Substitutions in a nanobody against an FHA domain

The target is an FHA domain-containing protein from unclassified Acidobacteriota, possibly one domain of it: MTITITVTKGGPSSPLVYQLTQARTSIGRAGGGADIEIDDPQVSALHCAVGVTQDMVRLCDLDSANGTYLNGERVEAAELEHLTEFCLGSTWLVVTIVPKHFNVSENSI

The starting nanobody, numbered sequentially along its chain: DVQLQASGGGSVQAGGSLRLSCVASQNLSDGWIMGWYRQVPGSQRERVALIEGDRLYYAGSVEGRFTISRDNAKNSIYLQMNNLKPEDSAVYYCRAVKVFSYWGQGTQVTVSS

Every structure and effect on binding here is presumably a reasonable guess, but all are computed and none is measured.

What happens if the binder's CDR2 takes Leu50 to Ile and Tyr57 to Ser?

Result: Binding is predicted to weaken greatly, and the model cannot place the binder reliably. Leu50 rested against the target's Leu46, while Tyr57 covered target Ala45 and Leu46 and hydrogen-bonded to the backbone of target Gly32. Serine is probably too short for that job, though either substitution could be responsible. The starting sequence remains the working design.

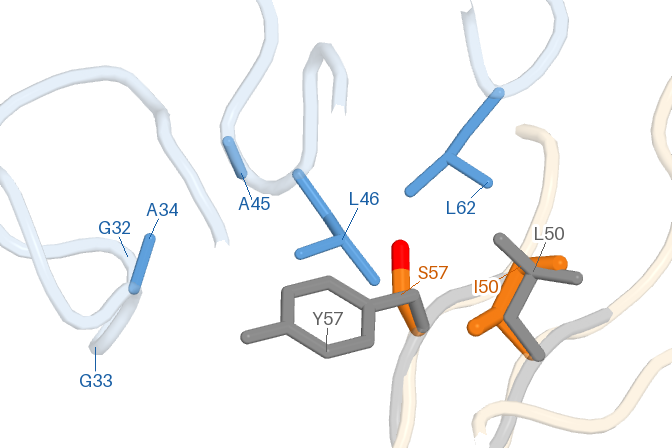
Tyr57 to Ser and Leu50 to Ile, overlaid on the earlier pose near target Ala45 and Leu46, with old side chains gray, new ones orange and target residues blue. Here and below, any dashes link polar atoms that lie close in one sampled model; only those that persist from model to model count as bonds in the text.

What about the binder's Trp32 to Tyr in CDR1, with Val99 to Tyr in CDR3?

Result: The design is far less likely to bind, by the model, and its position is uncertain. Trp32 only grazed the target's Arg24, but Val99 sat against target Gly51, Thr53 and Arg58, with a backbone hydrogen bond to Arg58. A large ring may not fit there.

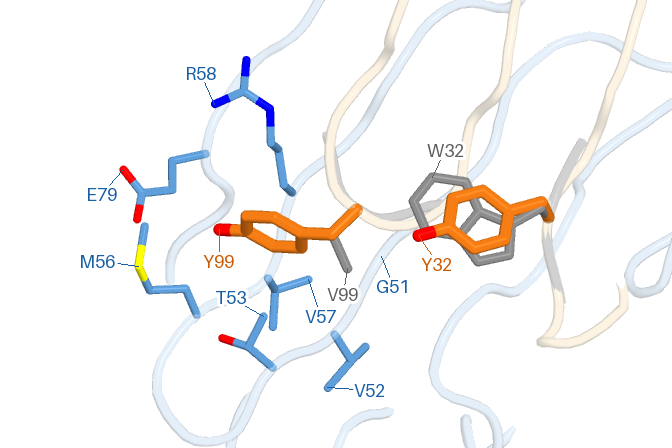
Val99 to Tyr and Trp32 to Tyr, with target Gly51, Thr53 and Arg58.

How does the binder fare with Leu50 to Asn, Tyr57 to Thr and Phe100 to Thr?

Result: Affinity is expected to fall sharply, with no dependable binding geometry. Small polar groups replace side chains that covered the target's Leu46 and, for Phe100 in CDR3, its Met56 and Arg58. Lost hydrophobic contact is a plausible cause.

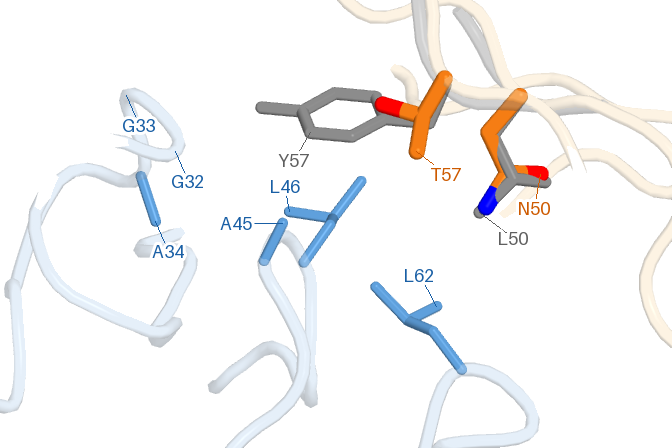
Tyr57 to Thr and Leu50 to Asn, overlaid on the earlier pose near target Leu46 and Leu62.

What does Gly31 to Asp do in the binder's CDR1?

Result: It is predicted to strengthen binding greatly, and this becomes the working design. Position 31 makes a backbone hydrogen bond to the target's Arg24 both before and after, so the contacts do not explain the gain. A negative charge near that arginine may help, as may a loop made less flexible by losing glycine.

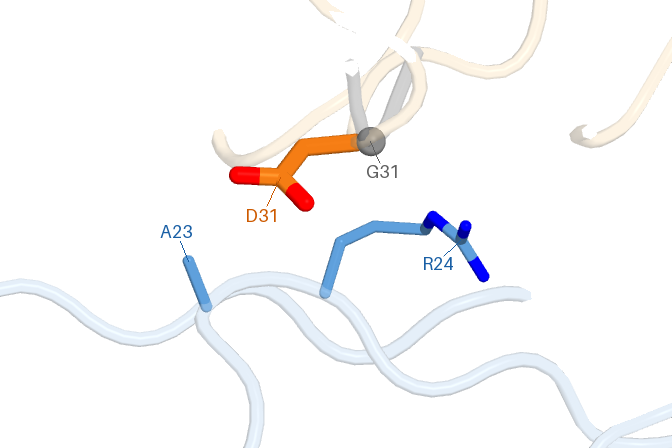
Gly31 to Asp, with target Ala23 and Arg24.

What follows from Tyr57 to His and Phe100 to Tyr in the binder?

Result: The pair is expected to reduce affinity and is set aside. Tyr100 keeps the contacts with target Met56 and Arg58. His57 still meets target Leu46 but loses target Ala45 and the hydrogen bond to target Gly32, while the binder's Arg55 now lies near the like-charged target Arg24. These changes point toward position 57, without isolating it.

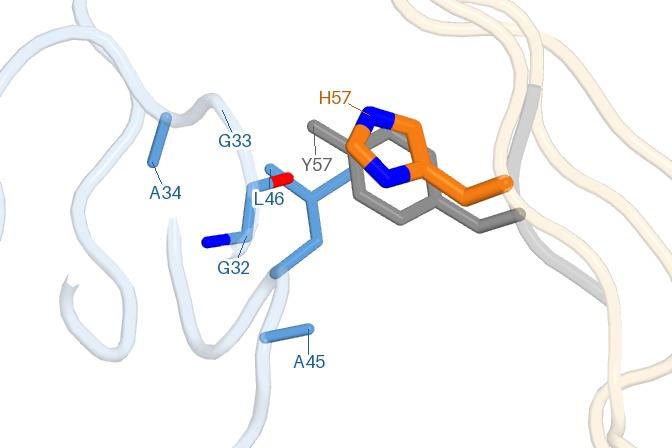
Tyr57 to His, with target Gly32, Ala45 and Leu46.

How does Ile33 to Glu, in the binder's CDR1, affect binding?

Result: By the model, binding becomes much less likely, and no trustworthy complex emerges. Ile33 lay against the target's Arg24 and Leu62. Glutamate might pair with an arginine, but here it would probably bury a charge beside leucine. This lone substitution suggests that the position needs a nonpolar side chain.

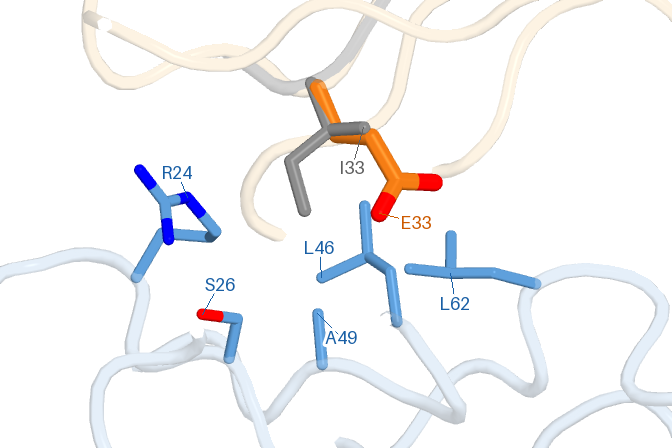
Ile33 to Glu, overlaid on the earlier pose near target Arg24 and Leu62.

Suppose the binder takes Asp31 to Thr, Glu52 to Asp and Tyr57 to Ser?

Result: Predicted binding weakens greatly. Thr31 keeps the backbone bond to target Arg24 but lacks the charge. In CDR2, Asp52 keeps the salt bridge to Arg24 and the hydrogen bond to target Ser26, while losing close packing against Arg24 and target Leu46. Ser57 only brushes Leu46, abandoning target Gly32 and Ala45. A new contact between binder Leu50 and target Leu62 apparently cannot compensate.

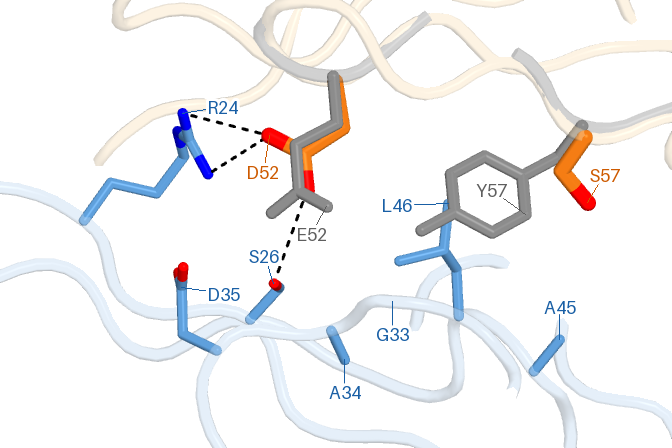
Glu52 to Asp and Tyr57 to Ser, with target Arg24, Ser26 and Leu46.

What comes of Met34 to Val, Glu52 to Asn and Lys98 to Glu in the binder?

Result: Expected affinity is about unchanged, so the working design stays. Neither residue at 34, in CDR1, contacts the target steadily. Asn52 trades the salt bridge to target Arg24 for a hydrogen bond, keeps target Ser26 and Leu46, and avoids the like charge of target Asp35. In CDR3, Glu98 only skims Arg24, where lysine lay against it. Binder Arg55 also loses its hydrogen bond to the backbone of target Gly33. Gains and losses may cancel.

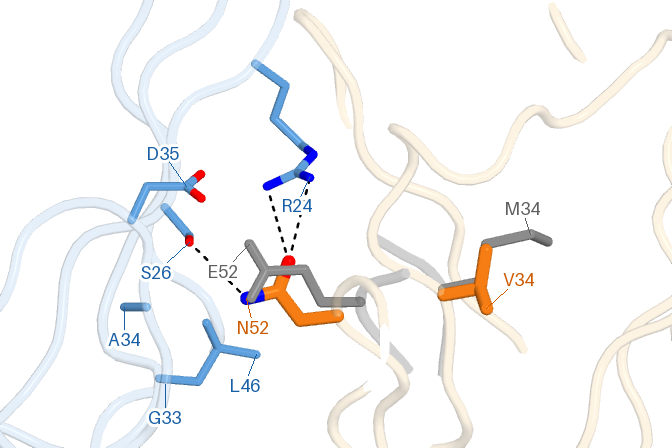
Glu52 to Asn and Met34 to Val, with target Arg24, Ser26 and Asp35.

And if the binder has Leu50 to Met, Glu52 to Lys and Lys98 to His?

Result: The model makes binding far less likely. Met50 and His98 preserve contact with target Leu46 and Arg24, respectively. Lys52 forms a salt bridge to target Asp35 but gives up the bonds to Arg24 and target Ser26, and binder Arg55 loses its bond to target Gly33. The charge reversal is the likeliest cause, suggesting that position 52 serves better bonded to Arg24.

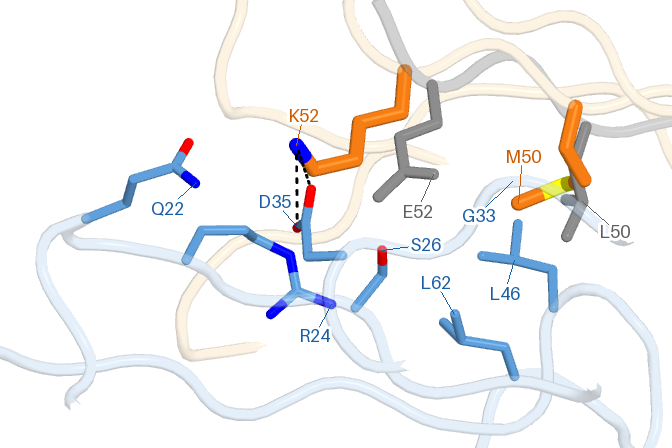
Glu52 to Lys and Leu50 to Met, with target Arg24, Asp35 and Leu46.

What is the effect of Ser29 to Asn, Glu52 to Asp and Val99 to Asn in the binder?

Result: A large loss of affinity is expected, and the binder's placement is unresolved. Ser29, in CDR1, had no lasting target contact, and Asp52 could reach target Arg24 in an earlier design. Suspicion falls on Asn99, a polar amide where valine fitted against target Gly51 and Thr53.

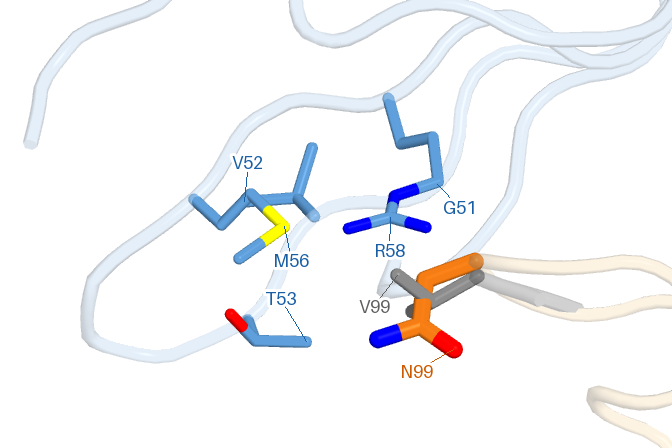
Val99 to Asn, with target Gly51, Thr53 and Arg58.

How do Asp31 to Trp, Val97 to Ile and Val99 to Glu change the binder's prospects?

Result: They are predicted to weaken binding severely, leaving no convincing complex. Tryptophan removes the acid near target Arg24, isoleucine adds bulk where Val97 in CDR3 met target Cys60 and Leu62, and glutamate puts charge on valine's patch. Any of these could contribute.

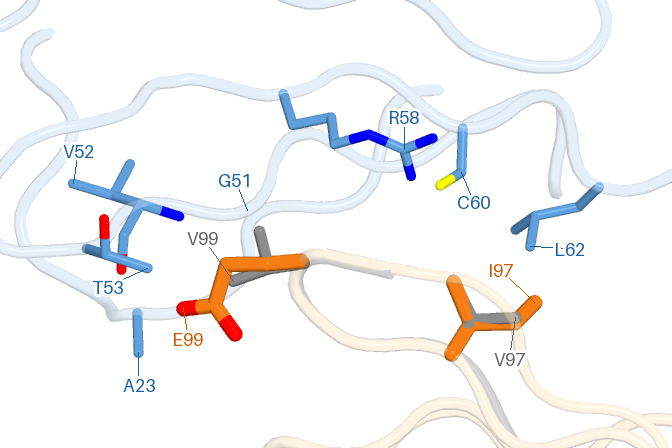
Val99 to Glu and Val97 to Ile, overlaid on the earlier pose near target Gly51, Cys60 and Leu62.

What happens with Leu50 to Ile and Arg95 to Phe in the binder?

Result: This design is much less likely to bind, by the model, which finds no settled arrangement. Arg95, in CDR3, donated a hydrogen bond to the backbone of target Asp61, which a phenyl ring cannot do. Isoleucine branches closer to the backbone than leucine and may also fit target Leu46 poorly.

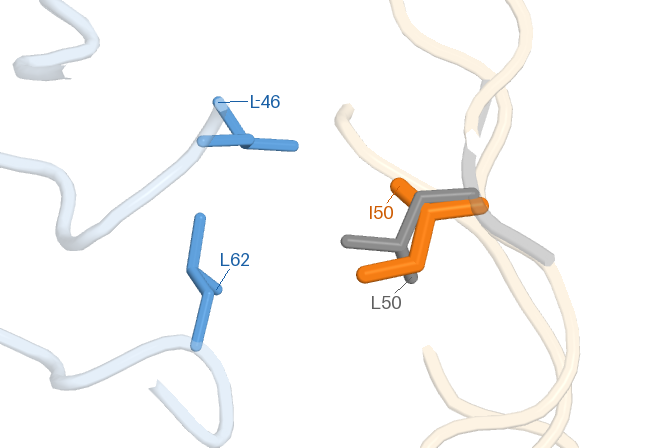
Leu50 to Ile, with target Leu46 and Leu62.

What if the binder carries Asp30 to Gly, Ile33 to Leu and Tyr57 to Asn?

Result: Expected affinity drops steeply, and the docking is unreliable. Asp30, in CDR1, had only marginal contact with target Arg24. Leu33 stays nonpolar but changes the shape facing Arg24 and target Leu62. Asn57 lacks the ring that covered target Ala45 and Leu46, a possible cause shared with earlier designs.

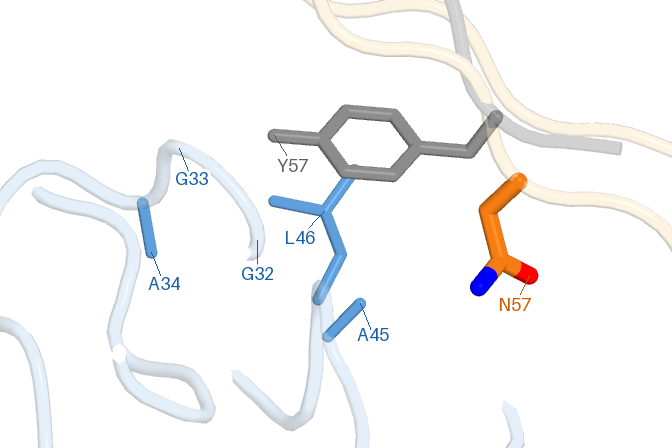
Tyr57 to Asn, with target Gly32, Ala45 and Leu46.

How does the binder respond to Tyr57 to Asn with Phe100 to Val?

Result: Binding is predicted to be far weaker, with the complex poorly defined. Both aromatic rings are gone, one from target Ala45 and Leu46, the other from target Met56 and Arg58. The smaller replacements probably leave those surfaces uncovered.

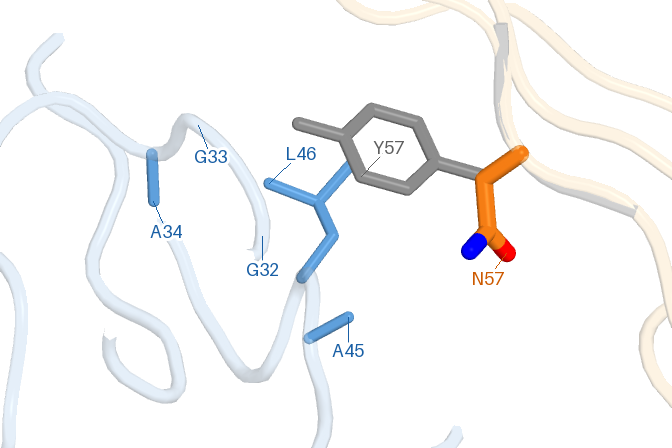
Tyr57 to Asn, overlaid on the earlier pose near target Ala45 and Leu46.

What do Arg55 to Lys, Lys98 to Leu and Val99 to Leu do in the binder?

Result: They are expected to enhance affinity, and all enter the working design. Lys55, in CDR2, keeps arginine's contacts with target Gly33. Leu98 removes a positive charge beside target Arg24 and also reaches target Ala23. Leu99 retains valine's contacts and extends to target Met56. Broader nonpolar contact plausibly helps, though no substitution can be credited alone.

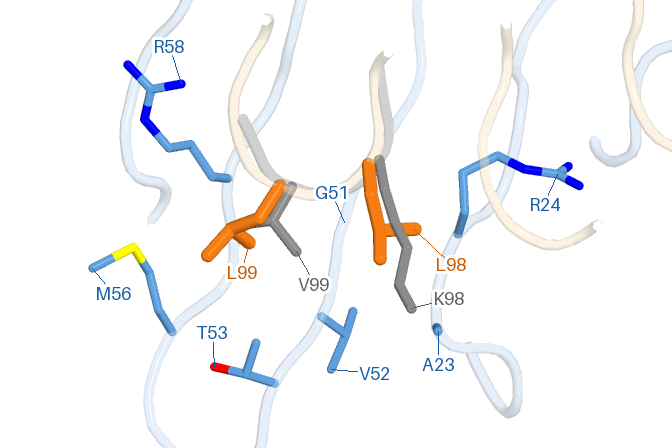
Val99 to Leu and Lys98 to Leu, with target Ala23, Arg24 and Met56.

What about Asp31 to Tyr and Phe100 to Glu in the binder?

Result: The model rates binding as much less likely and cannot position the binder with confidence. Tyrosine removes the acid near target Arg24. Glu100 could in principle pair with target Arg58, but it sacrifices the ring that lay against that residue. Either change may be costly.

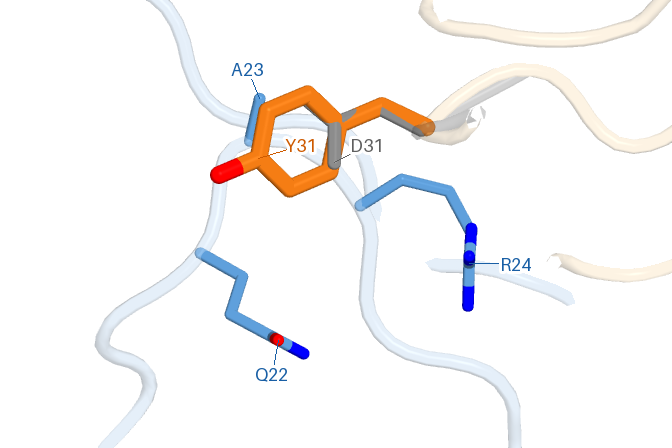
Asp31 to Tyr, with target Gln22, Ala23 and Arg24.

What results from Glu52 to Asp and Gly53 to Arg in the binder's CDR2?

Result: The pair is predicted to strengthen binding and joins the working design. Asp52 keeps the salt bridge to target Arg24 and the hydrogen bond to target Ser26. Where glycine had no steady contact, Arg53 forms a salt bridge with target Asp35 and hydrogen-bonds to target Gln22 and the backbone of Arg24. Binder Tyr57 also settles against target Gly32. These gains seem to outweigh the like charges, Arg53 near Arg24 and Asp52 near Asp35, though Arg53 is never tested alone.

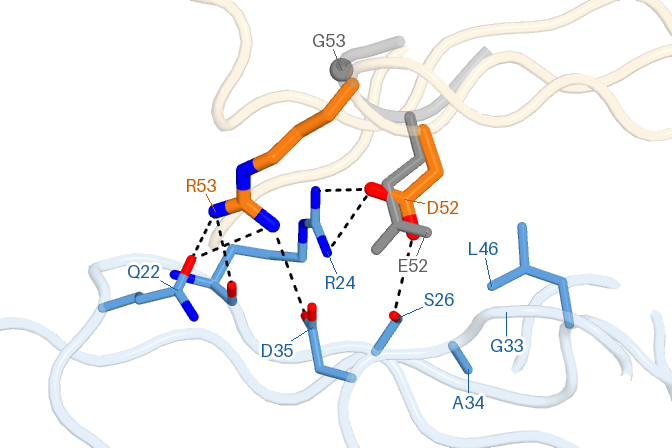
Glu52 to Asp and Gly53 to Arg, with target Gln22, Arg24, Ser26 and Asp35.

This working design is the best overall, with a confidently modelled interface and far stronger predicted binding than the start. It carries Gly31 to Asp, Glu52 to Asp, Gly53 to Arg, Arg55 to Lys, Lys98 to Leu and Val99 to Leu.

Its sequence is: DVQLQASGGGSVQAGGSLRLSCVASQNLSDDWIMGWYRQVPGSQRERVALIDRDKLYYAGSVEGRFTISRDNAKNSIYLQMNNLKPEDSAVYYCRAVLLFSYWGQGTQVTVSS

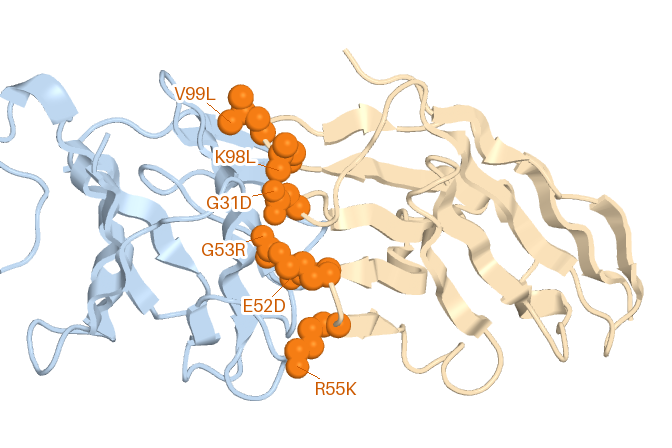
The whole final complex, with the target pale blue, the binder pale orange and side chains that differ from the start as orange spheres.

The predictions favor surrounding the target's Arg24 with aspartate at binder position 31, an acid or possibly asparagine at 52, and nonpolar side chains at 33 and 98. Arginine at 53 can then reach the target's Asp35 without sacrificing the bonds made by 52.

They also favor keeping binder Leu50 and Tyr57 over target Leu46, Val97 against target Cys60 and Leu62, and a medium aliphatic residue at 99 with Phe100 along target Arg58. Binder Arg95 and the untested framework residues Tyr37, Arg45 and Arg47 supply polar contacts along target Asp61 to Asp63.

The things to avoid are glutamate at binder position 33 and, judging from combined substitutions, lysine at 52, smaller side chains at 57 or 100, and polar or aromatic ones at 31 and 99, apart from the aspartate at 31.